The binder covers a patch of β-strands and neighbouring loops on a KTSC domain-containing protein from Bacillaceae. The strands offer small side chains and backbone groups, while the loops add aromatic rings, a proline and several charges.

The target's sequence is: MAFDKEEKINENAAVLNEKIIYDGLEMKVIAVYNNSVAAEFLEFPVKGREADFPYSRTAVNHKNYKRTHEILEETN

The binder is a nanobody, numbered sequentially rather than by an antibody scheme, and starts as: EVQLVESGGGLVQPGRSLTLSCAASGFGGGFLTTGWYRQAPGKQRELVAAIIHDLKDYADSVKGRFTISRDNAKNSIYLQMNSLRPEDTALYYCAAQFDTGTRYYWGQGTQVTVSS

At the outset, its CDR2 lies against target Y33, Y55 and the strand from R57 to A59. CDR1 and CDR3 hydrogen-bond to that strand, and framework residues rest on target P54 and Y55. All structures and outcomes here are computed predictions, not measurements.

What does D57L do in CDR2? The calculation strongly disfavors it. Binder D57 lies against target Y55, hydrogen-bonds to it and forms a salt bridge with target R57. Leucine can make neither polar interaction, which may be why the mutant cannot be placed reliably on the target.

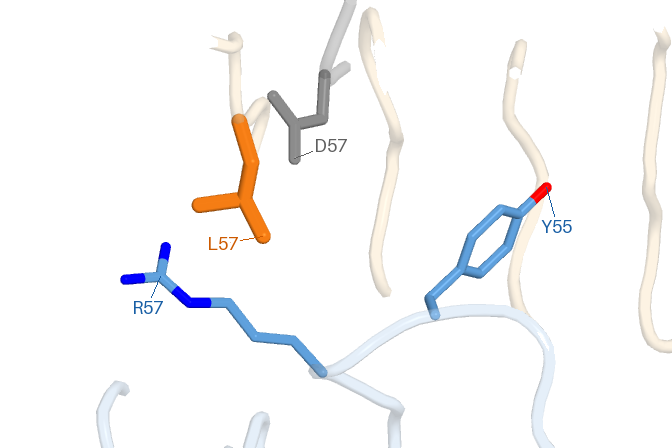
D57L is shown with the old side chain in gray, the new one in orange, and target Y55 and R57 in blue. Only one of the repeated predictions is pictured each time, with dashes for its possible hydrogen bonds; a bond that most other predictions lack is treated as absent in the text.

How does D99S in CDR3 fare? It makes little difference and is not kept. Binder D99 only grazes target N61, and serine has no lasting contact, so there seems little to lose.

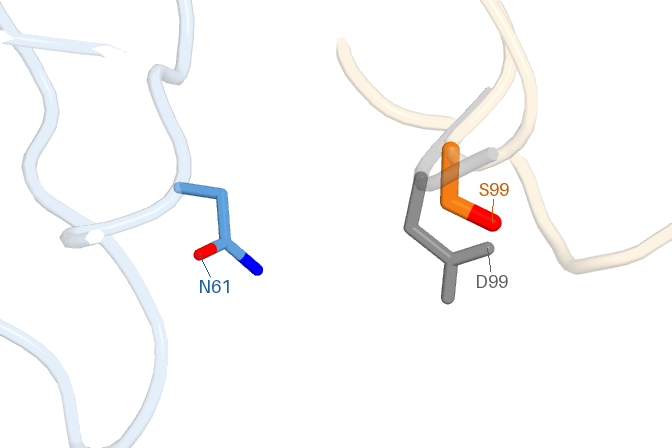
D99S is shown beside target N61.

What follows from I52Y+D54E+L55M? This mutant is disfavored. Binder I52 nestles among target A38, Y55, R57, T58 and A59, whereas binder D54 and L55 only skim the surface around target Y33. Tyrosine may be too bulky for that niche, but the mutant's placement is uncertain and no change is isolated.

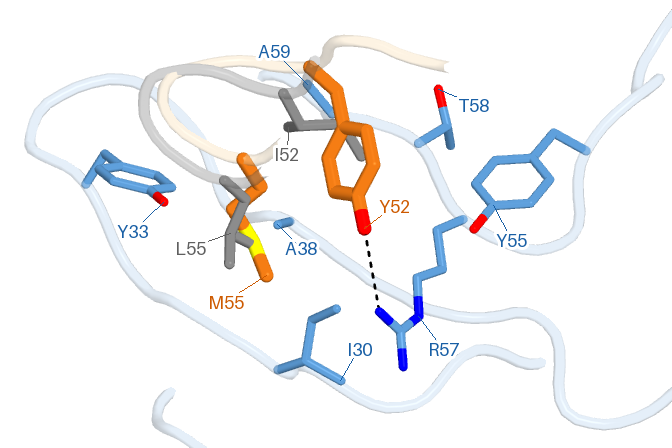
I52Y and L55M are shown with target I30, Y33, A38, Y55 and R57 to A59.

What about I52V+H53D+Q97R? The calculation disfavors it. Besides trimming binder I52, it puts charges where binder H53 hydrogen-bonds to target S36 and binder Q97 to target T58. Either bond might suffer, though no dependable complex emerges to show it.

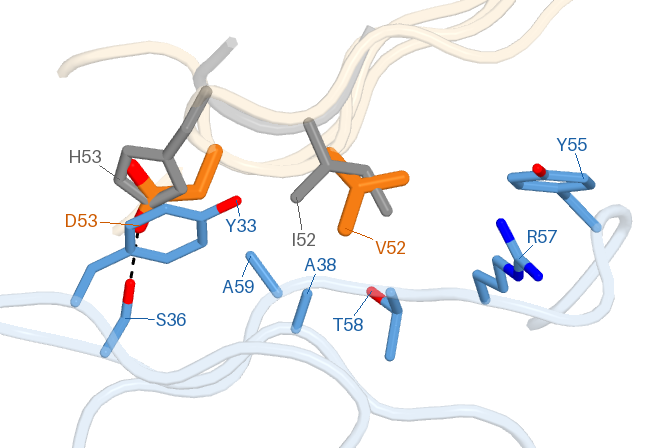
I52V and H53D appear with target residues including Y33, S36, A38 and A59.

Where does L55W+D57E+Y104M lead? It is strongly disfavored. Tryptophan adds bulk at a light contact near target I30, glutamate lengthens the side chain that meets target Y55 and R57, and methionine replaces a ring lying on target P54. With no trustworthy placement, these effects cannot be separated.

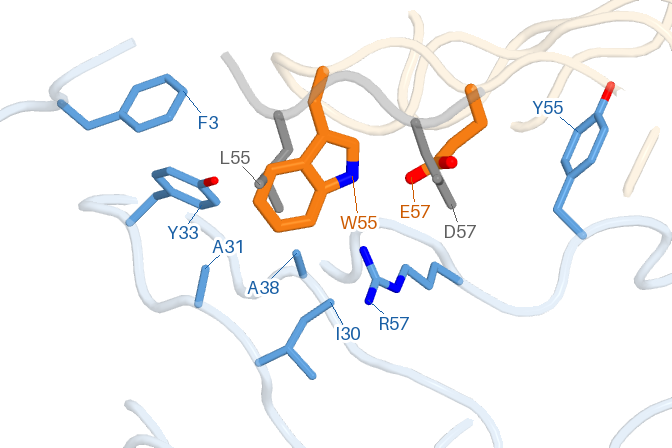
L55W and D57E appear with target residues including I30, Y33, Y55 and R57.

How does A50N+Q97D+Y104V compare? It is disfavored, so the starting sequence remains the best design so far. The original binder residues meet target Y55, T58 and P54, respectively. Asparagine could crowd the first contact and the shorter side chains could miss the others, but the mutant's position on the target is unresolved.

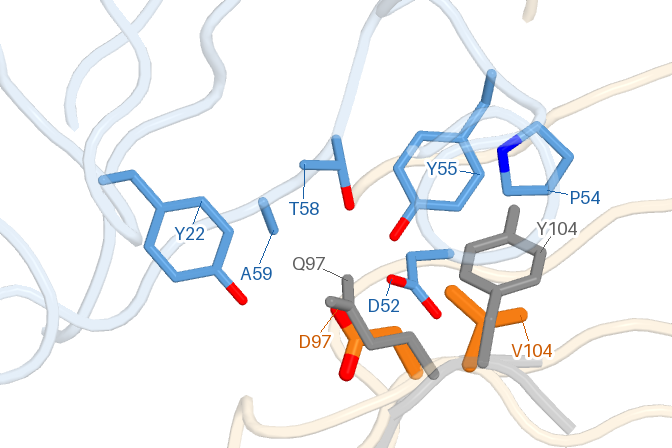
Y104V and Q97D are drawn with target residues including P54, Y55 and T58.

What happens with H53I in CDR2? The calculation favors it, and it becomes the best design so far. Histidine rests on target Y33 and hydrogen-bonds to target S36. Isoleucine gives up the bond but packs against both residues and also target A59, suggesting that nonpolar fit is worth more here than that polar link.

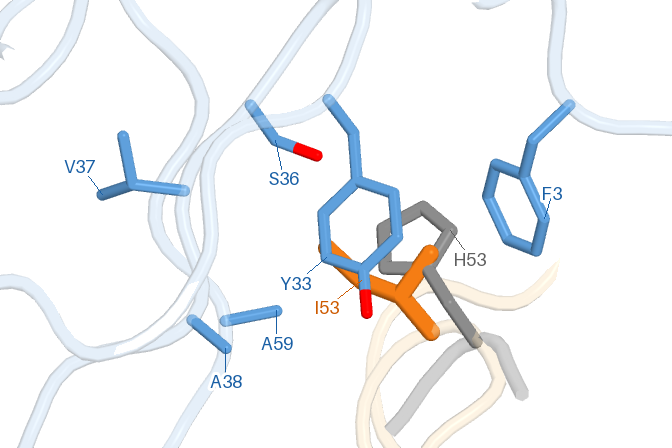
H53I is shown among target residues including Y33, S36 and A59.

With H53I in place, what does I52V do? It is disfavored. Valine still meets target A38, Y55, R57, T58 and A59, so the contacts alone do not explain the result. Being one carbon smaller, it may fill the niche less fully in this design.

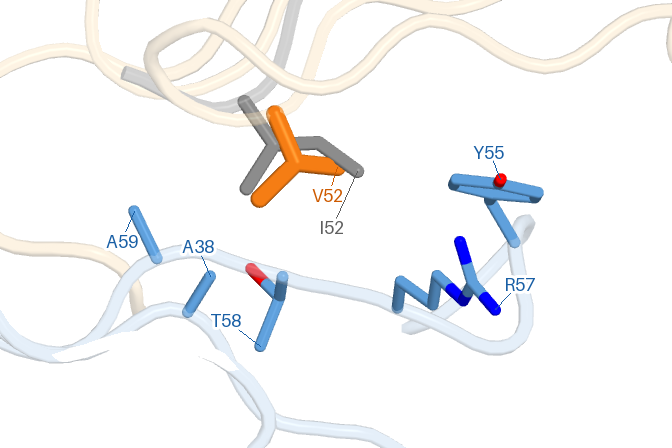
I52V is shown against target A38, Y55 and R57 to A59.

And I52V+Q97E+Y104N? This combination is heavily disfavored. Along with the smaller valine, it brings an acid to the hydrogen bond with target T58 and removes a ring from target P54. No reliable arrangement is found, leaving each change's share unknown.

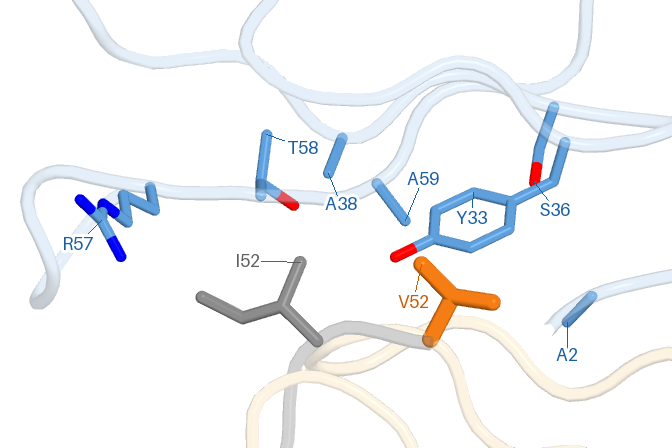
The I52V change is drawn with target residues including A38, R57, T58 and A59.

What comes of T102P in CDR3? The calculation is essentially indifferent, and threonine stays. Binder T102 brushes target Y22 and N64, and proline brushes only Y22, so neither appears to contribute much here.

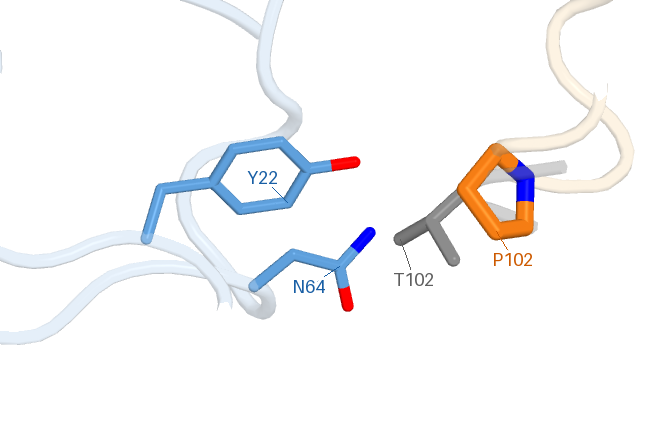
T102P appears beside target Y22 and N64.

How does L32F+L55F+Q97L fare? The calculation disfavors it by a wide margin. Binder F32 keeps the contact with target A59, and binder F55 reaches target R57 as well as I30. However, binder L97 cannot hydrogen-bond to target T58 and hardly reaches it. Binder Y37 also loses its packing on target Y55, and binder I52 on target A38. The missing bond, a shift forced by the larger rings, or both could be responsible.

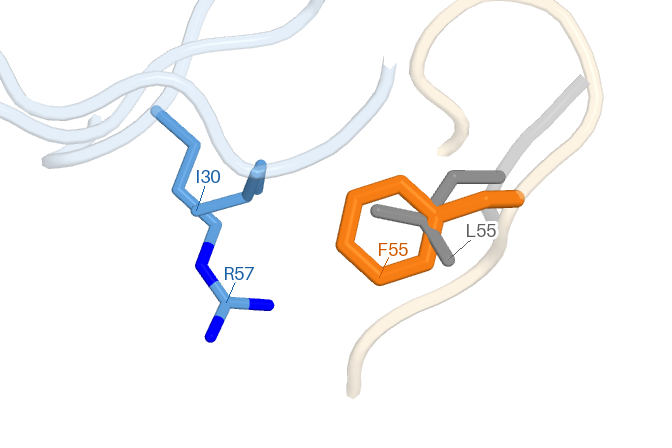
L55F is shown with target I30 and R57.

What is the effect of G28T+G29S+Y104N? It is favored, and all three changes join H53I in the best design so far. Where binder Y104 lay on target P54, asparagine hydrogen-bonds to the backbone of target A51 and packs against target D52. Binder W106 also gains a bond to that backbone, and binder T33 settles against target A59. A compact amide may suit this loop. The CDR1 changes make no steady contact, but replacing glycines could stiffen their own loop, so the credit cannot be assigned.

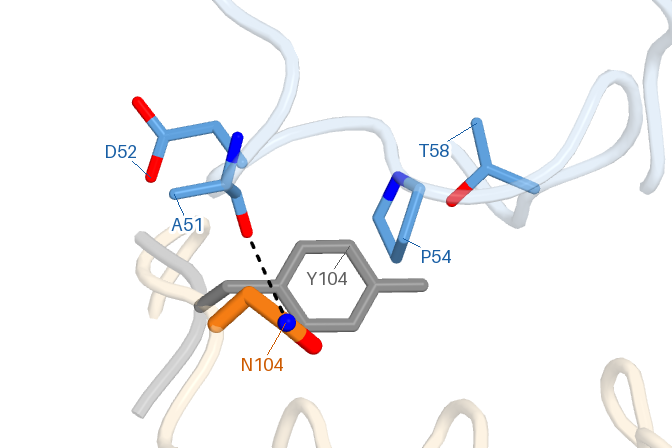
Y104N is shown with target A51, D52, P54 and T58.

What does T102P do in this new setting? It is neither favored nor disfavored, and is set aside. Threonine only grazes target Y22, whereas proline packs against target Y22, D23 and F53. Binder T33 trades packing on target A59 for hydrogen bonds to target T58 and the A59 backbone, and binder Q97 gains one to the backbone of target D52. The added contacts do not explain the level outcome.

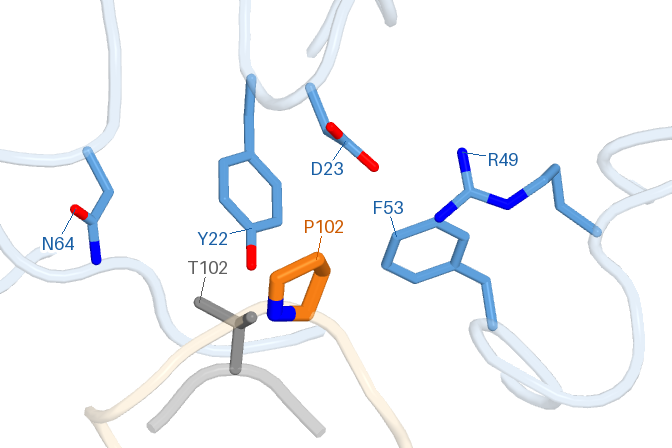
T102P is drawn with target residues including Y22, D23 and F53.

What about Q97E alone? It is strongly disfavored. Binder Q97 hydrogen-bonds to target T58, while the mutant has no dependable placement. Glutamate has nearly the same shape, but its side chain is charged and cannot donate a hydrogen bond, which suggests that this site needs the neutral amide.

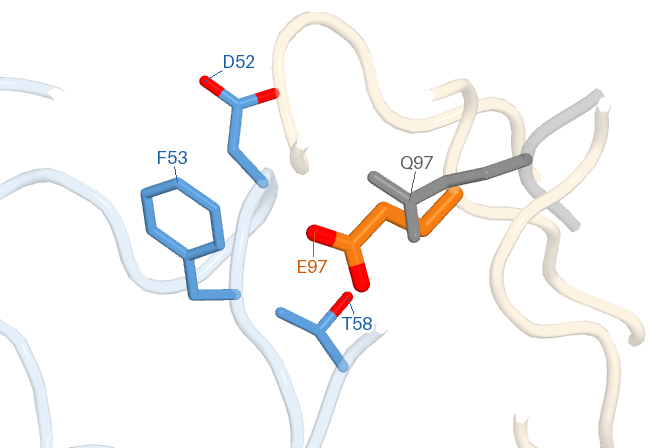
Q97E is laid onto the earlier design's pose, beside target D52, F53 and T58.

How does I52V compare with the best design so far? Once more the calculation disfavors it. Valine keeps the same partners, target A38, Y55 and R57 to A59, so looser packing remains only an inference.

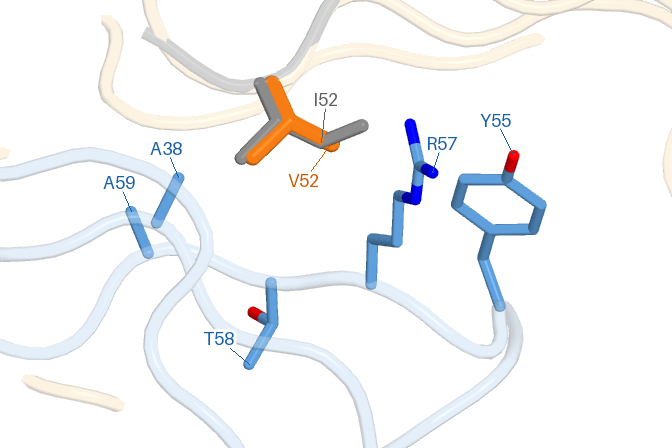
I52V appears among target A38, Y55, R57, T58 and A59.

What results from T34V+I52V+T102P? The mutant is favored, and all three changes are carried forward. Binder position 34 has no steady target contact before or after, binder V52 keeps isoleucine's partners, and binder P102 packs on target D23 and F53 in place of a glancing contact with Y22. Binder T33 and Q97 gain the hydrogen bonds seen with T102P alone. Meanwhile, binder T33 stops packing on target A59, binder Y37 leaves target Y55, and binder D57 loses its salt bridge to target R57.

Separately, I52V is disfavored and T102P is neutral. T34V may help from within the nanobody, or the changes may cooperate, but it is never tested alone.

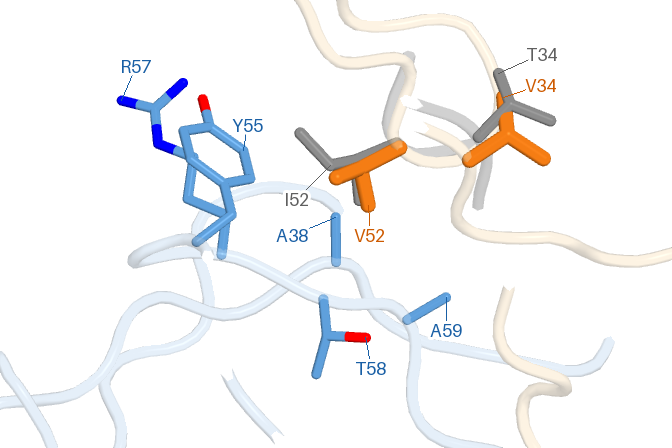
I52V and T34V are shown with target A38, Y55 and R57 to A59.

Where does D57I+Q97S+P102E lead? It is heavily disfavored and is not kept. Isoleucine cannot hydrogen-bond to target Y55, serine may be too short for target T58 and the D52 backbone, and glutamate could be repelled by target D23, where proline packs. These remain possibilities, since the mutant cannot be positioned with confidence.

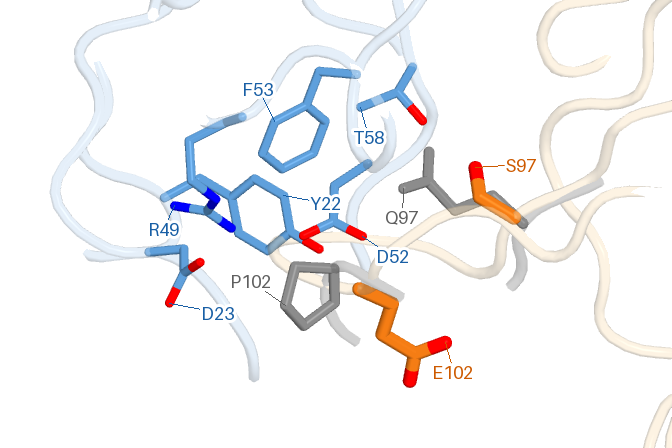
P102E and Q97S are laid onto the earlier design's pose, near target residues including D23, D52, F53 and T58.

The best design overall carries G28T+G29S+T34V+I52V+H53I+T102P+Y104N, and the calculation strongly favors it over the start. Its sequence is: EVQLVESGGGLVQPGRSLTLSCAASGFTSGFLTVGWYRQAPGKQRELVAAIVIDLKDYADSVKGRFTISRDNAKNSIYLQMNSLRPEDTALYYCAAQFDTGPRNYWGQGTQVTVSS

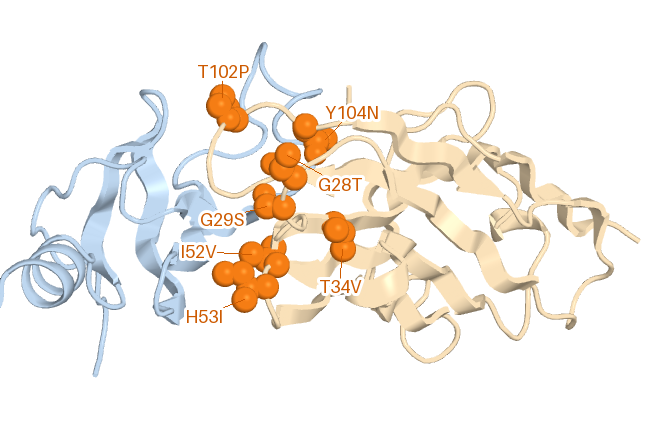
The whole final complex is shown with the target in pale blue, the binder in pale orange, and side chains that differ from the start as orange spheres.

In this confidently modelled interface, the predictions favor compact nonpolar side chains over the target's strands. Binder position 53 suits isoleucine against target Y33 and A59. Binder position 52 suits isoleucine between target A38, Y55 and R57 to A59, with valine favored only alongside T34V and T102P.

Around that core, they favor specific polar partners: binder D57 for target Y55, and a neutral glutamine at binder 97 for target T58 and the D52 backbone. Binder T33 bonds to target T58 and A59, and binder D99, dispensable at the start, ends up bonded to target S36, N61 and N64. On the loops, binder N104 and W106 meet the backbone of target A51 and the ring of P54, while binder P102 rests on target D23 and F53, although the changes at 102 and 104 are favored only in combinations.

The clearest things to avoid are leucine at binder 57 and an acid at binder 97. Mutants adding aromatic bulk at binder 32, 52 or 55 are also disfavored, though always with other changes present.